Interviewer: What surface does this minibinder cover on its target, an ImmA/IrrE family metallo-endopeptidase from the Terrabacteria group?

The target sequence is: MFGIVLQPASILEHMFDVEDFACSLGIKVVESSKARFGYFCRDTGTIVVPTGVPARLRRSMIAHELGHAVYGHTVSDAKSERQADEYAARLLITEKEYRRAETMFGQDVDTLAYELNVTPSLIIAWREQFSETRCQ

The 69-residue starting binder is: QKGRYKEIIKKMTPEEAIEKIPEKLEQLDRAIEILLEFPPENPEKLINIISKLIENFNEFVEDVKEVLQ

In silico complex, binder last:
């Protein structure tokens, strides 16, 4: 039953379920054809994502907005955006998964983003948590 | 919110449904560990989030139990 196929999730043990996590916190996730980017509406407890985005981008957007929700951000500035990205990266990528991907596929950001099923910005954010002097 | 997993569970074999329990427990553990390492400033908010995550896990287990009766 377990097919071994070249899939972005082949190195992930079990993909983190961002929509279930949002639901656990009482946060709804909705799609809107009028949205140009993901956002979190505090007043309604709702994450809005654009329709038609690839699954990798969608899950990364939801995780990022969950970061804003968890930390209670009221403004979108560089600090809050970085914190939301770092939260999303840690939520979607374990250290074990990252190390395996690096070992198997090298250190190229776009390659790792594809194999770990996230956006490149989350790979960068993941690395910055563990590298205080180098960001590449 | 009761019974929200029942429709998904009904599409699984009993063995598949039971195997999901450790998977969701691992996801719960990961979510809690992140929150403990990088907590929000308000400790009461931290505890409330953890409580909701635990409640969600318990709901899944109860739905598995009810569907498999």
């Amino acid at each position: 039953m377990f097919g071994i196929v070249l899939q972005p999730a082949s190195i992930l043990e079990h993909m983190f379920d961002v929509e279930d996590f949002a639901c656990s916190l009482g946060i709804k996730v909705v799609e809107s054809s009028k949205a140009r980017f993901g956002y979190f509406c505090r007043d309604t407890g709702t994450i809005v994502v654009p329709t038609g985005v690839p699954a990798r981008l969608r899950r990364s957007m939801i995780a990022h907005e969950l970061g804003h929700a968890v930390y209670g951000h009221t403004v979108s500035d560089a600090k809050s955006e970085r914190q939301a990205d770092e939260y999303a990266a840690r939520l979607l990528i374990t250290e074990k998964e990252y190390r395996r991907a690096e070992t198997m596929f090298g250190q190229d950001v776009d390659t790792l983003a594809y194999e770990l099923n996230v956006t490149p910005s989350l790979i960068i954010a993941w690395r910055e948590q563990f590298s205080e002097t180098r960001c590449q | 919110q009761k019974g929200r997993y029942k429709e998904i569970i009904k599409k699984m074999t009993p063995e598949e449904a039971i195997e999901k329990i450790p998977e969701k427990l691992e996801q719960l553990d990961r979510a809690i560990e992140i929150l403990l390492e990088f907590p929000p400033e308000n400790p009461e908010k931290l505890i409330n989030i953890i409580s909701k995550l635990i409640e969600n896990f318990n709901e899944f287990v109860e739905d598995v139990k009810e569907v498999l009766q």

Designer: It covers a mostly helical patch, with hydrophobic F16, F21, L25, V70, Y71, Y87 and L91 alongside polar D20, S24 and R90. All the structures and binding outcomes here are computed from modelled complexes, not measured. Each variant is compared with its parent, the best design so far.

Interviewer: In the binder's third helix, N56 hydrogen-bonds to target D20 and rests against S24. What does N56->D do?

Designer: It is expected to help, and becomes the parent. D56 now hydrogen-bonds to target S24, plausibly a good partner for a carboxylate. Elsewhere, binder L35 gains contact with target V70, while binder Y5 lets go of D20.

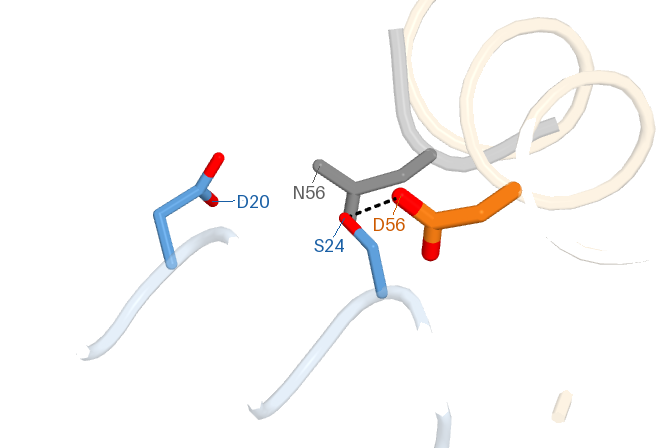
N56->D near target D20 and S24, with the old side chain gray, the new one orange and target residues blue. Here and below, any dashes link polar atoms that lie close in one sampled model; the text follows the consensus of the predictions, so the two can differ.

Interviewer: Binder L53 sits against target F21 and L25, and D56 has that bond to S24. How about L53->M + D56->N?

Designer: Predicted affinity is far lower, and no reliable pose emerges. Methionine may fit the hydrophobic patch poorly, but the variant also undoes the previous gain, so neither mutation takes the blame alone.

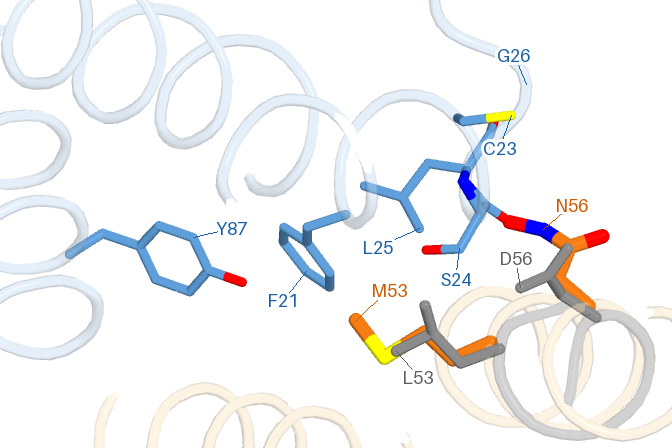
L53->M + D56->N, with target residues including F21, S24 and L25.

Interviewer: In the binder's first helix, R4 touches target C23 and hydrogen-bonds to its backbone. What happens with R4->N?

Designer: It is much less likely to bind, by the model, which cannot place it with confidence. Asparagine may be too short to reach that backbone, and it also removes a positive charge.

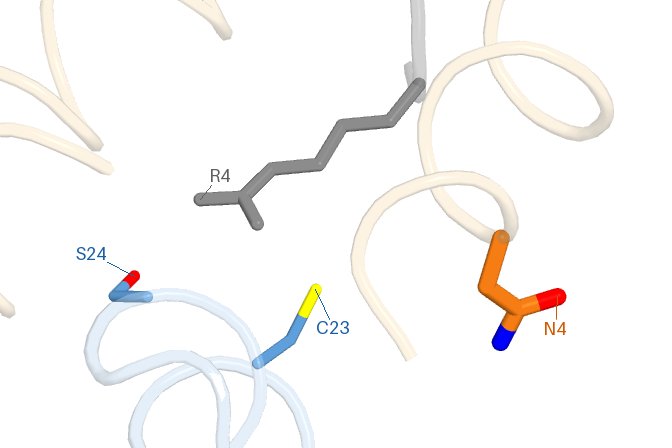
R4->N laid onto the parent's pose, beside target C23 and S24.

Interviewer: R30, in the binder's second helix, contacts target F16 and T94 and hydrogen-bonds to the L91 backbone. And R30->M?

Designer: That scores far below the parent, with no dependable pose. Methionine offers a long side chain but cannot donate a hydrogen bond, which suggests that arginine's charged tip matters.

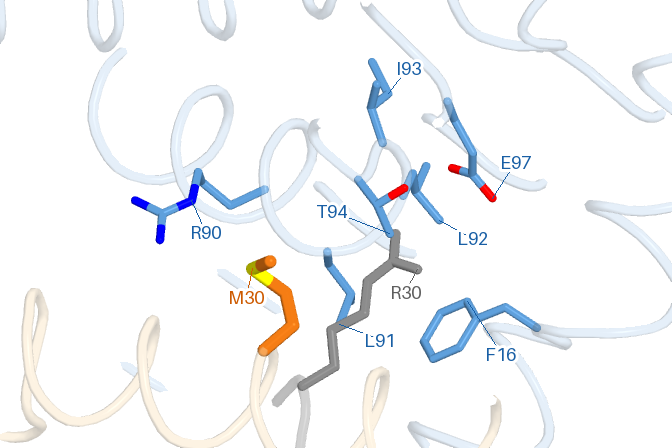
R30->M among target residues including F16, L91, T94 and E97.

Interviewer: In the binder's loop, P40 lies against target Y71. What follows from P40->S?

Designer: It is predicted to bind much more weakly. Serine makes no lasting target contact, and binder F38, though now touching target Y71, loses its backbone hydrogen bond to it and its contact with R90. Proline's rigidity probably keeps this loop in shape.

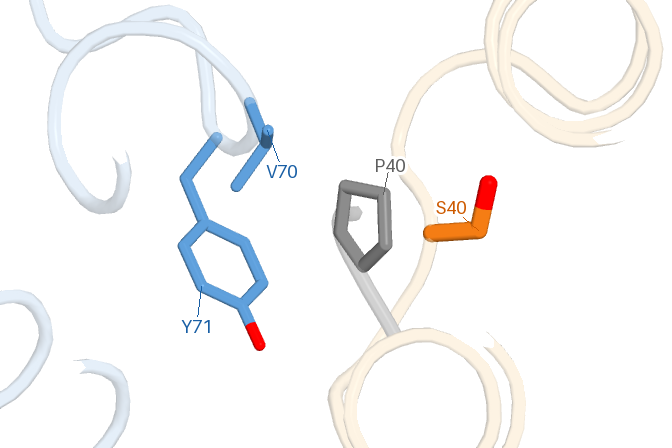
P40->S next to target V70 and Y71.

Interviewer: Binder K45, in the third helix, hydrogen-bonds to the target's A69 backbone and touches V70. What about K45->E?

Designer: Predicted affinity is higher, so E45 joins D56 in the parent. It has no persistent target contact, and binder R4 stops packing against target C23, so the contacts don't explain the gain. The change in charge might contribute.

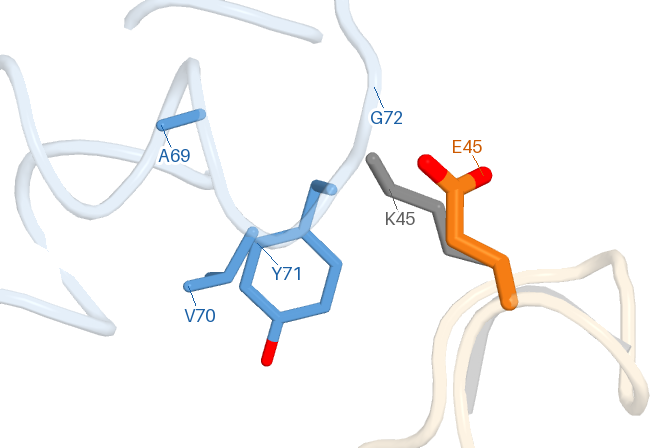
K45->E beside target A69, V70, Y71 and G72.

Interviewer: Binder Y5 touches target C23, while binder F38 meets R90 and bonds through its backbone to Y71. How does Y5->N + F38->M fare?

Designer: It scores about level with the parent and isn't kept. N5 hydrogen-bonds to target D20, and M38 retains the backbone bond while touching target Y71, E86, Y87 and R90. Binder Q27 loses its hold on target D17, so gains and losses may cancel.

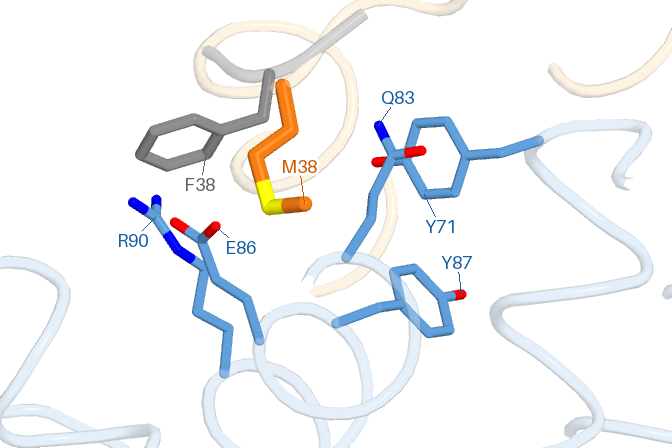
F38->M with target Y71, Q83, E86, Y87 and R90.

Interviewer: K24, in the binder's second helix, forms a salt bridge with target D20 and a hydrogen bond with S24. I49, in the third, touches target V70. What of K24->Y + I49->K?

Designer: The pair is expected to hurt badly, and the binder's placement becomes uncertain. Removing a salt bridge or putting a charge against a hydrophobic surface could each be responsible.

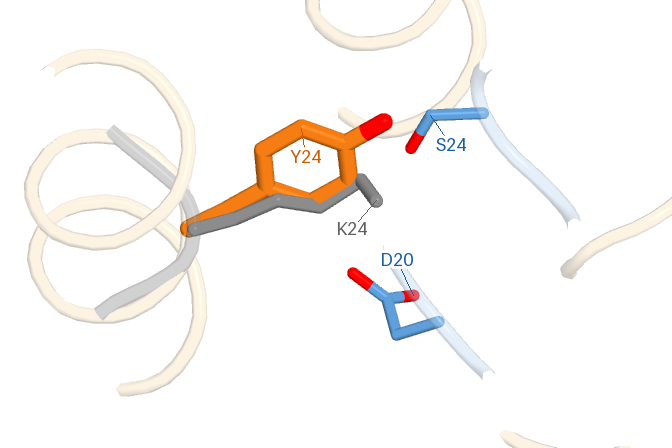
K24->Y laid onto the parent's pose, near target D20 and S24.

Interviewer: Binder R4 now only grazes target C23 and S24, and L28, in the second helix, has no stable target contact. What does R4->K + L28->A give?

Designer: It is predicted to bind more tightly, and both mutations carry forward. K4 packs against target C23 and hydrogen-bonds to its backbone, A28 stays off the interface, and binder E37 gains a salt bridge with target R90. Lysine may fit better, or alanine may let the helices settle differently; this variant can't separate the two.

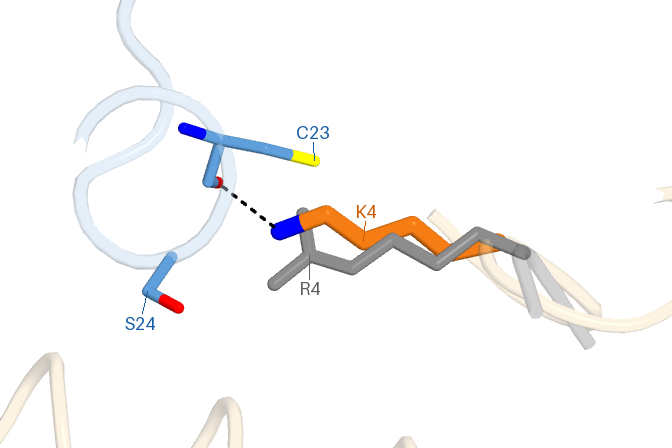
R4->K beside target C23 and S24.

Interviewer: Binder K24 still holds target D20 and S24, and I49 now lies against target L25 and V70. How about K24->H + I49->W?

Designer: Predicted affinity falls sharply. W49 spreads over target L25, I27, A69 and V70, but H24 has no steady partner, and binder Y5 and Q27 lose contact with target C23 and D17, respectively. Wider packing apparently cannot offset those losses, and the bulk may contribute to them.

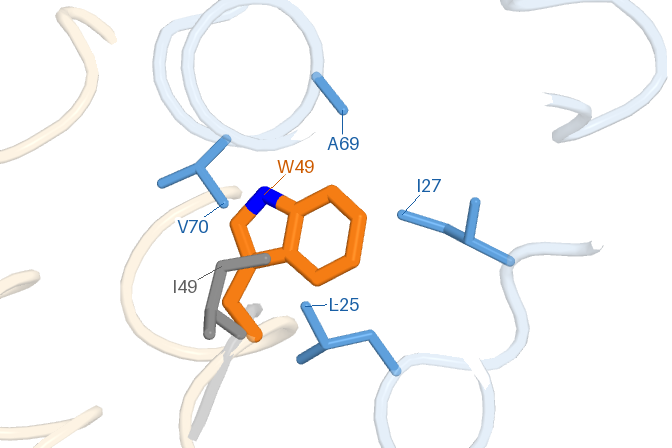
I49->W with target L25, I27, A69 and V70.

Interviewer: And I49->E alone, at that same spot against target L25 and V70?

Designer: The model makes it far less likely to bind. E49 keeps V70 but loses L25, and binder L35 comes away from target Y71 and Y87. A carboxylate probably pays too much to shed its water against this hydrophobic surface.

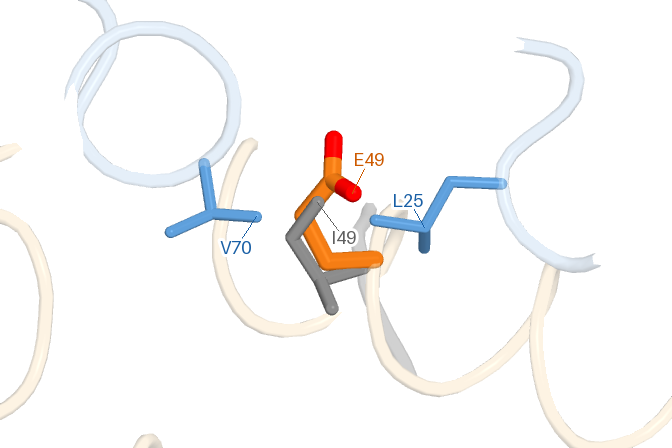
I49->E beside target L25 and V70.

Interviewer: Binder L53 covers target F21 and L25. What is the effect of L53->H?

Designer: It scores below the parent, and the pose shifts. H53 keeps F21 but trades L25 for a hydrogen bond to target S24, while binder K4 and Y5 lose target C23. The polar ring seems a poorer match for this patch than leucine.

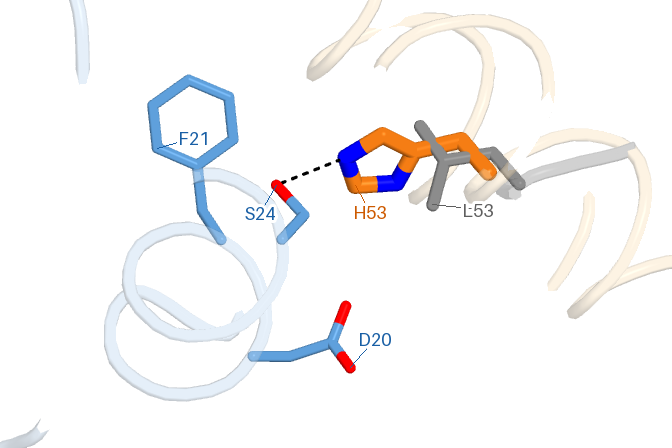
L53->H near target D20, F21 and S24, with the parent laid onto the new pose.

Interviewer: Binder R30 currently touches target F16 and bonds to the L91 backbone. What about R30->Q?

Designer: It is predicted to bind more weakly, in a different pose. Q30 hydrogen-bonds to the backbone of target R90 and I93 and touches R90 and T94. Glutamine can donate hydrogen bonds, but may lack the reach or charge to hold the original arrangement.

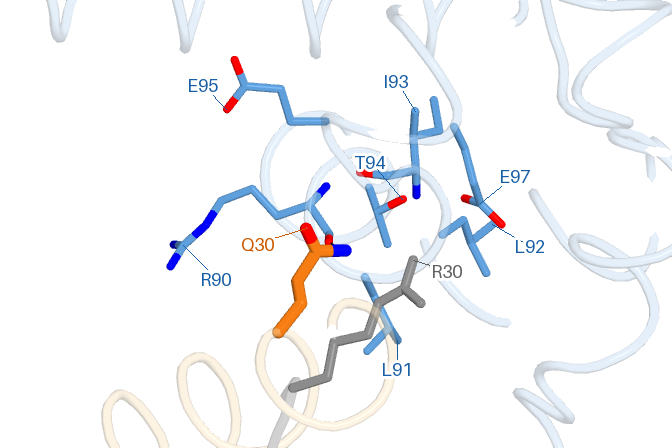
R30->Q with target residues including R90, L91, I93 and T94.

Interviewer: With R30 on target F16 and L91, and I49 on target L25 and V70, what does R30->V + I49->V do?

Designer: It is expected to hurt greatly. The binder sits differently, with V30 just brushing target R90 and V49 moving to target F21 and S24. The shorter side chains may fail to anchor it, though their separate effects are unknown.

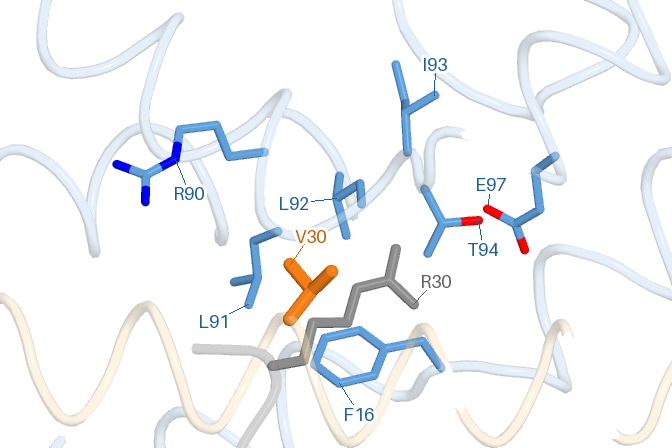
R30->V with target residues including F16, R90 and L91.

Interviewer: Binder Y5 rests on target C23, and I49 on L25 and V70. How does Y5->F + I49->A compare?

Designer: It scores far below the parent and finds no convincing pose. Alanine removes much of a hydrophobic side chain, a plausible cause, but losing the tyrosine hydroxyl could also count.

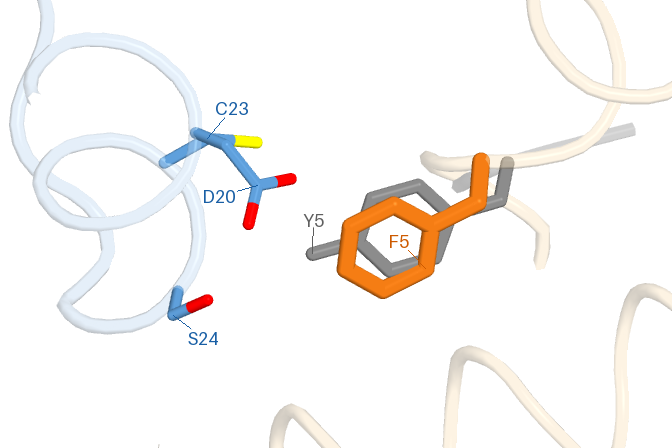
Y5->F laid onto the parent's pose, near target D20, C23 and S24.

Interviewer: In the binder's second helix, Q27 contacts target F16 and D17 and hydrogen-bonds to the D17 backbone. What happens with Q27->Y?

Designer: Predicted affinity is lower. In a changed pose, Y27 touches target M15, F16, T94 and E97 and bonds to the L92 backbone. The ring may be too large for glutamine's place, forcing a less favorable arrangement.

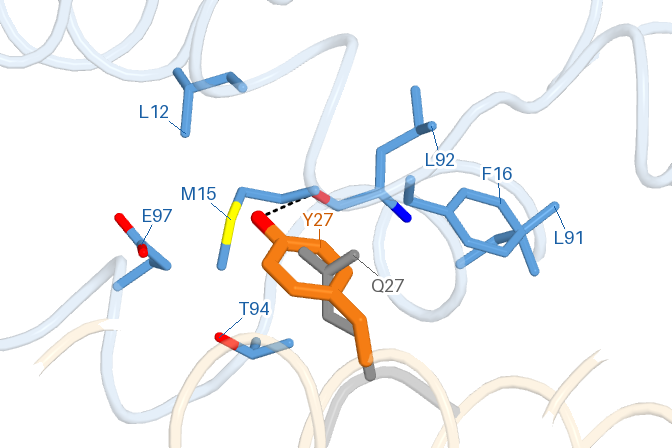
Q27->Y near target M15, F16, L92, T94 and E97, with the parent laid onto the new pose.

Interviewer: P39, in the binder's loop, makes only glancing contact with target Y71. And P39->A?

Designer: It is much less likely to bind, by the model. A39 has no consistent target contact. Binder F38 gains packing against target Y71, but binder P40 loses it, and binder L35 leaves target Y87. This proline probably works by positioning its neighbors.

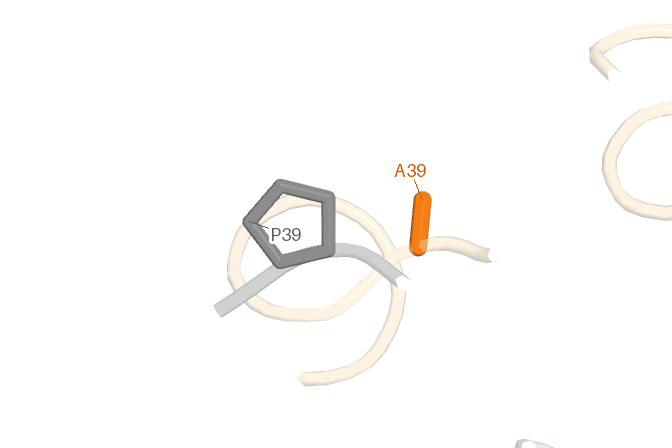
P39->A, with no target residue close enough to be drawn.

Interviewer: Which design comes out best overall?

Designer: The one carrying R4->K + L28->A + K45->E + N56->D. Its predicted affinity is far higher than the starting binder's, and its interface is modelled with confidence.

Its sequence is: QKGKYKEIIKKMTPEEAIEKIPEKLEQADRAIEILLEFPPENPEELINIISKLIEDFNEFVEDVKEVLQ

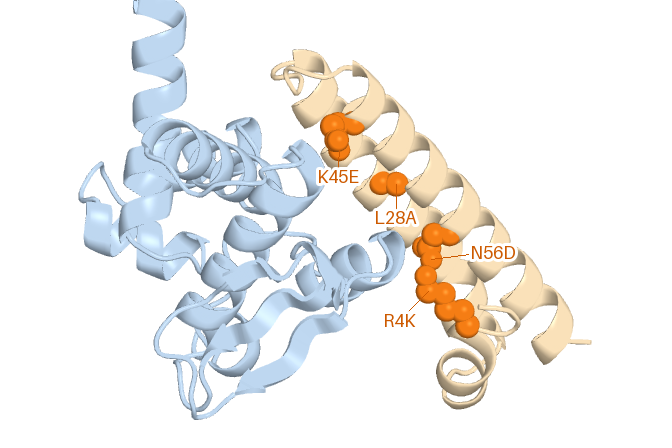
The whole final complex, with the target pale blue, the binder pale orange and side chains that differ from the start as orange spheres.

Interviewer: So what does this target want from a binder?

Designer: The predictions favor a hydrophobic center. Binder A31, I49 and L53 cover target F21, L25 and V70, while binder I34 and L35 lie around target Y87. Isoleucine at 49 and leucine at 53 each score above a charged or polar replacement.

Around that center, they favor polar side chains with the right reach: binder R30 to the target's L91 backbone, Q27 to the D17 backbone, D56 to S24, and a long, positive residue at 4 near C23. The best model also has salt bridges from binder K24, E37 and E41 to target D20, R90 and K79, respectively, though no variant tests those positions alone. Glutamate is preferred to lysine at 45, for reasons the contacts leave open.

The predictions argue against replacing either loop proline, shortening R30, or putting charge on the hydrophobic patch. They also give little reason to chase new contacts at the cost of the pose, since every variant that moves the binder scores below its parent.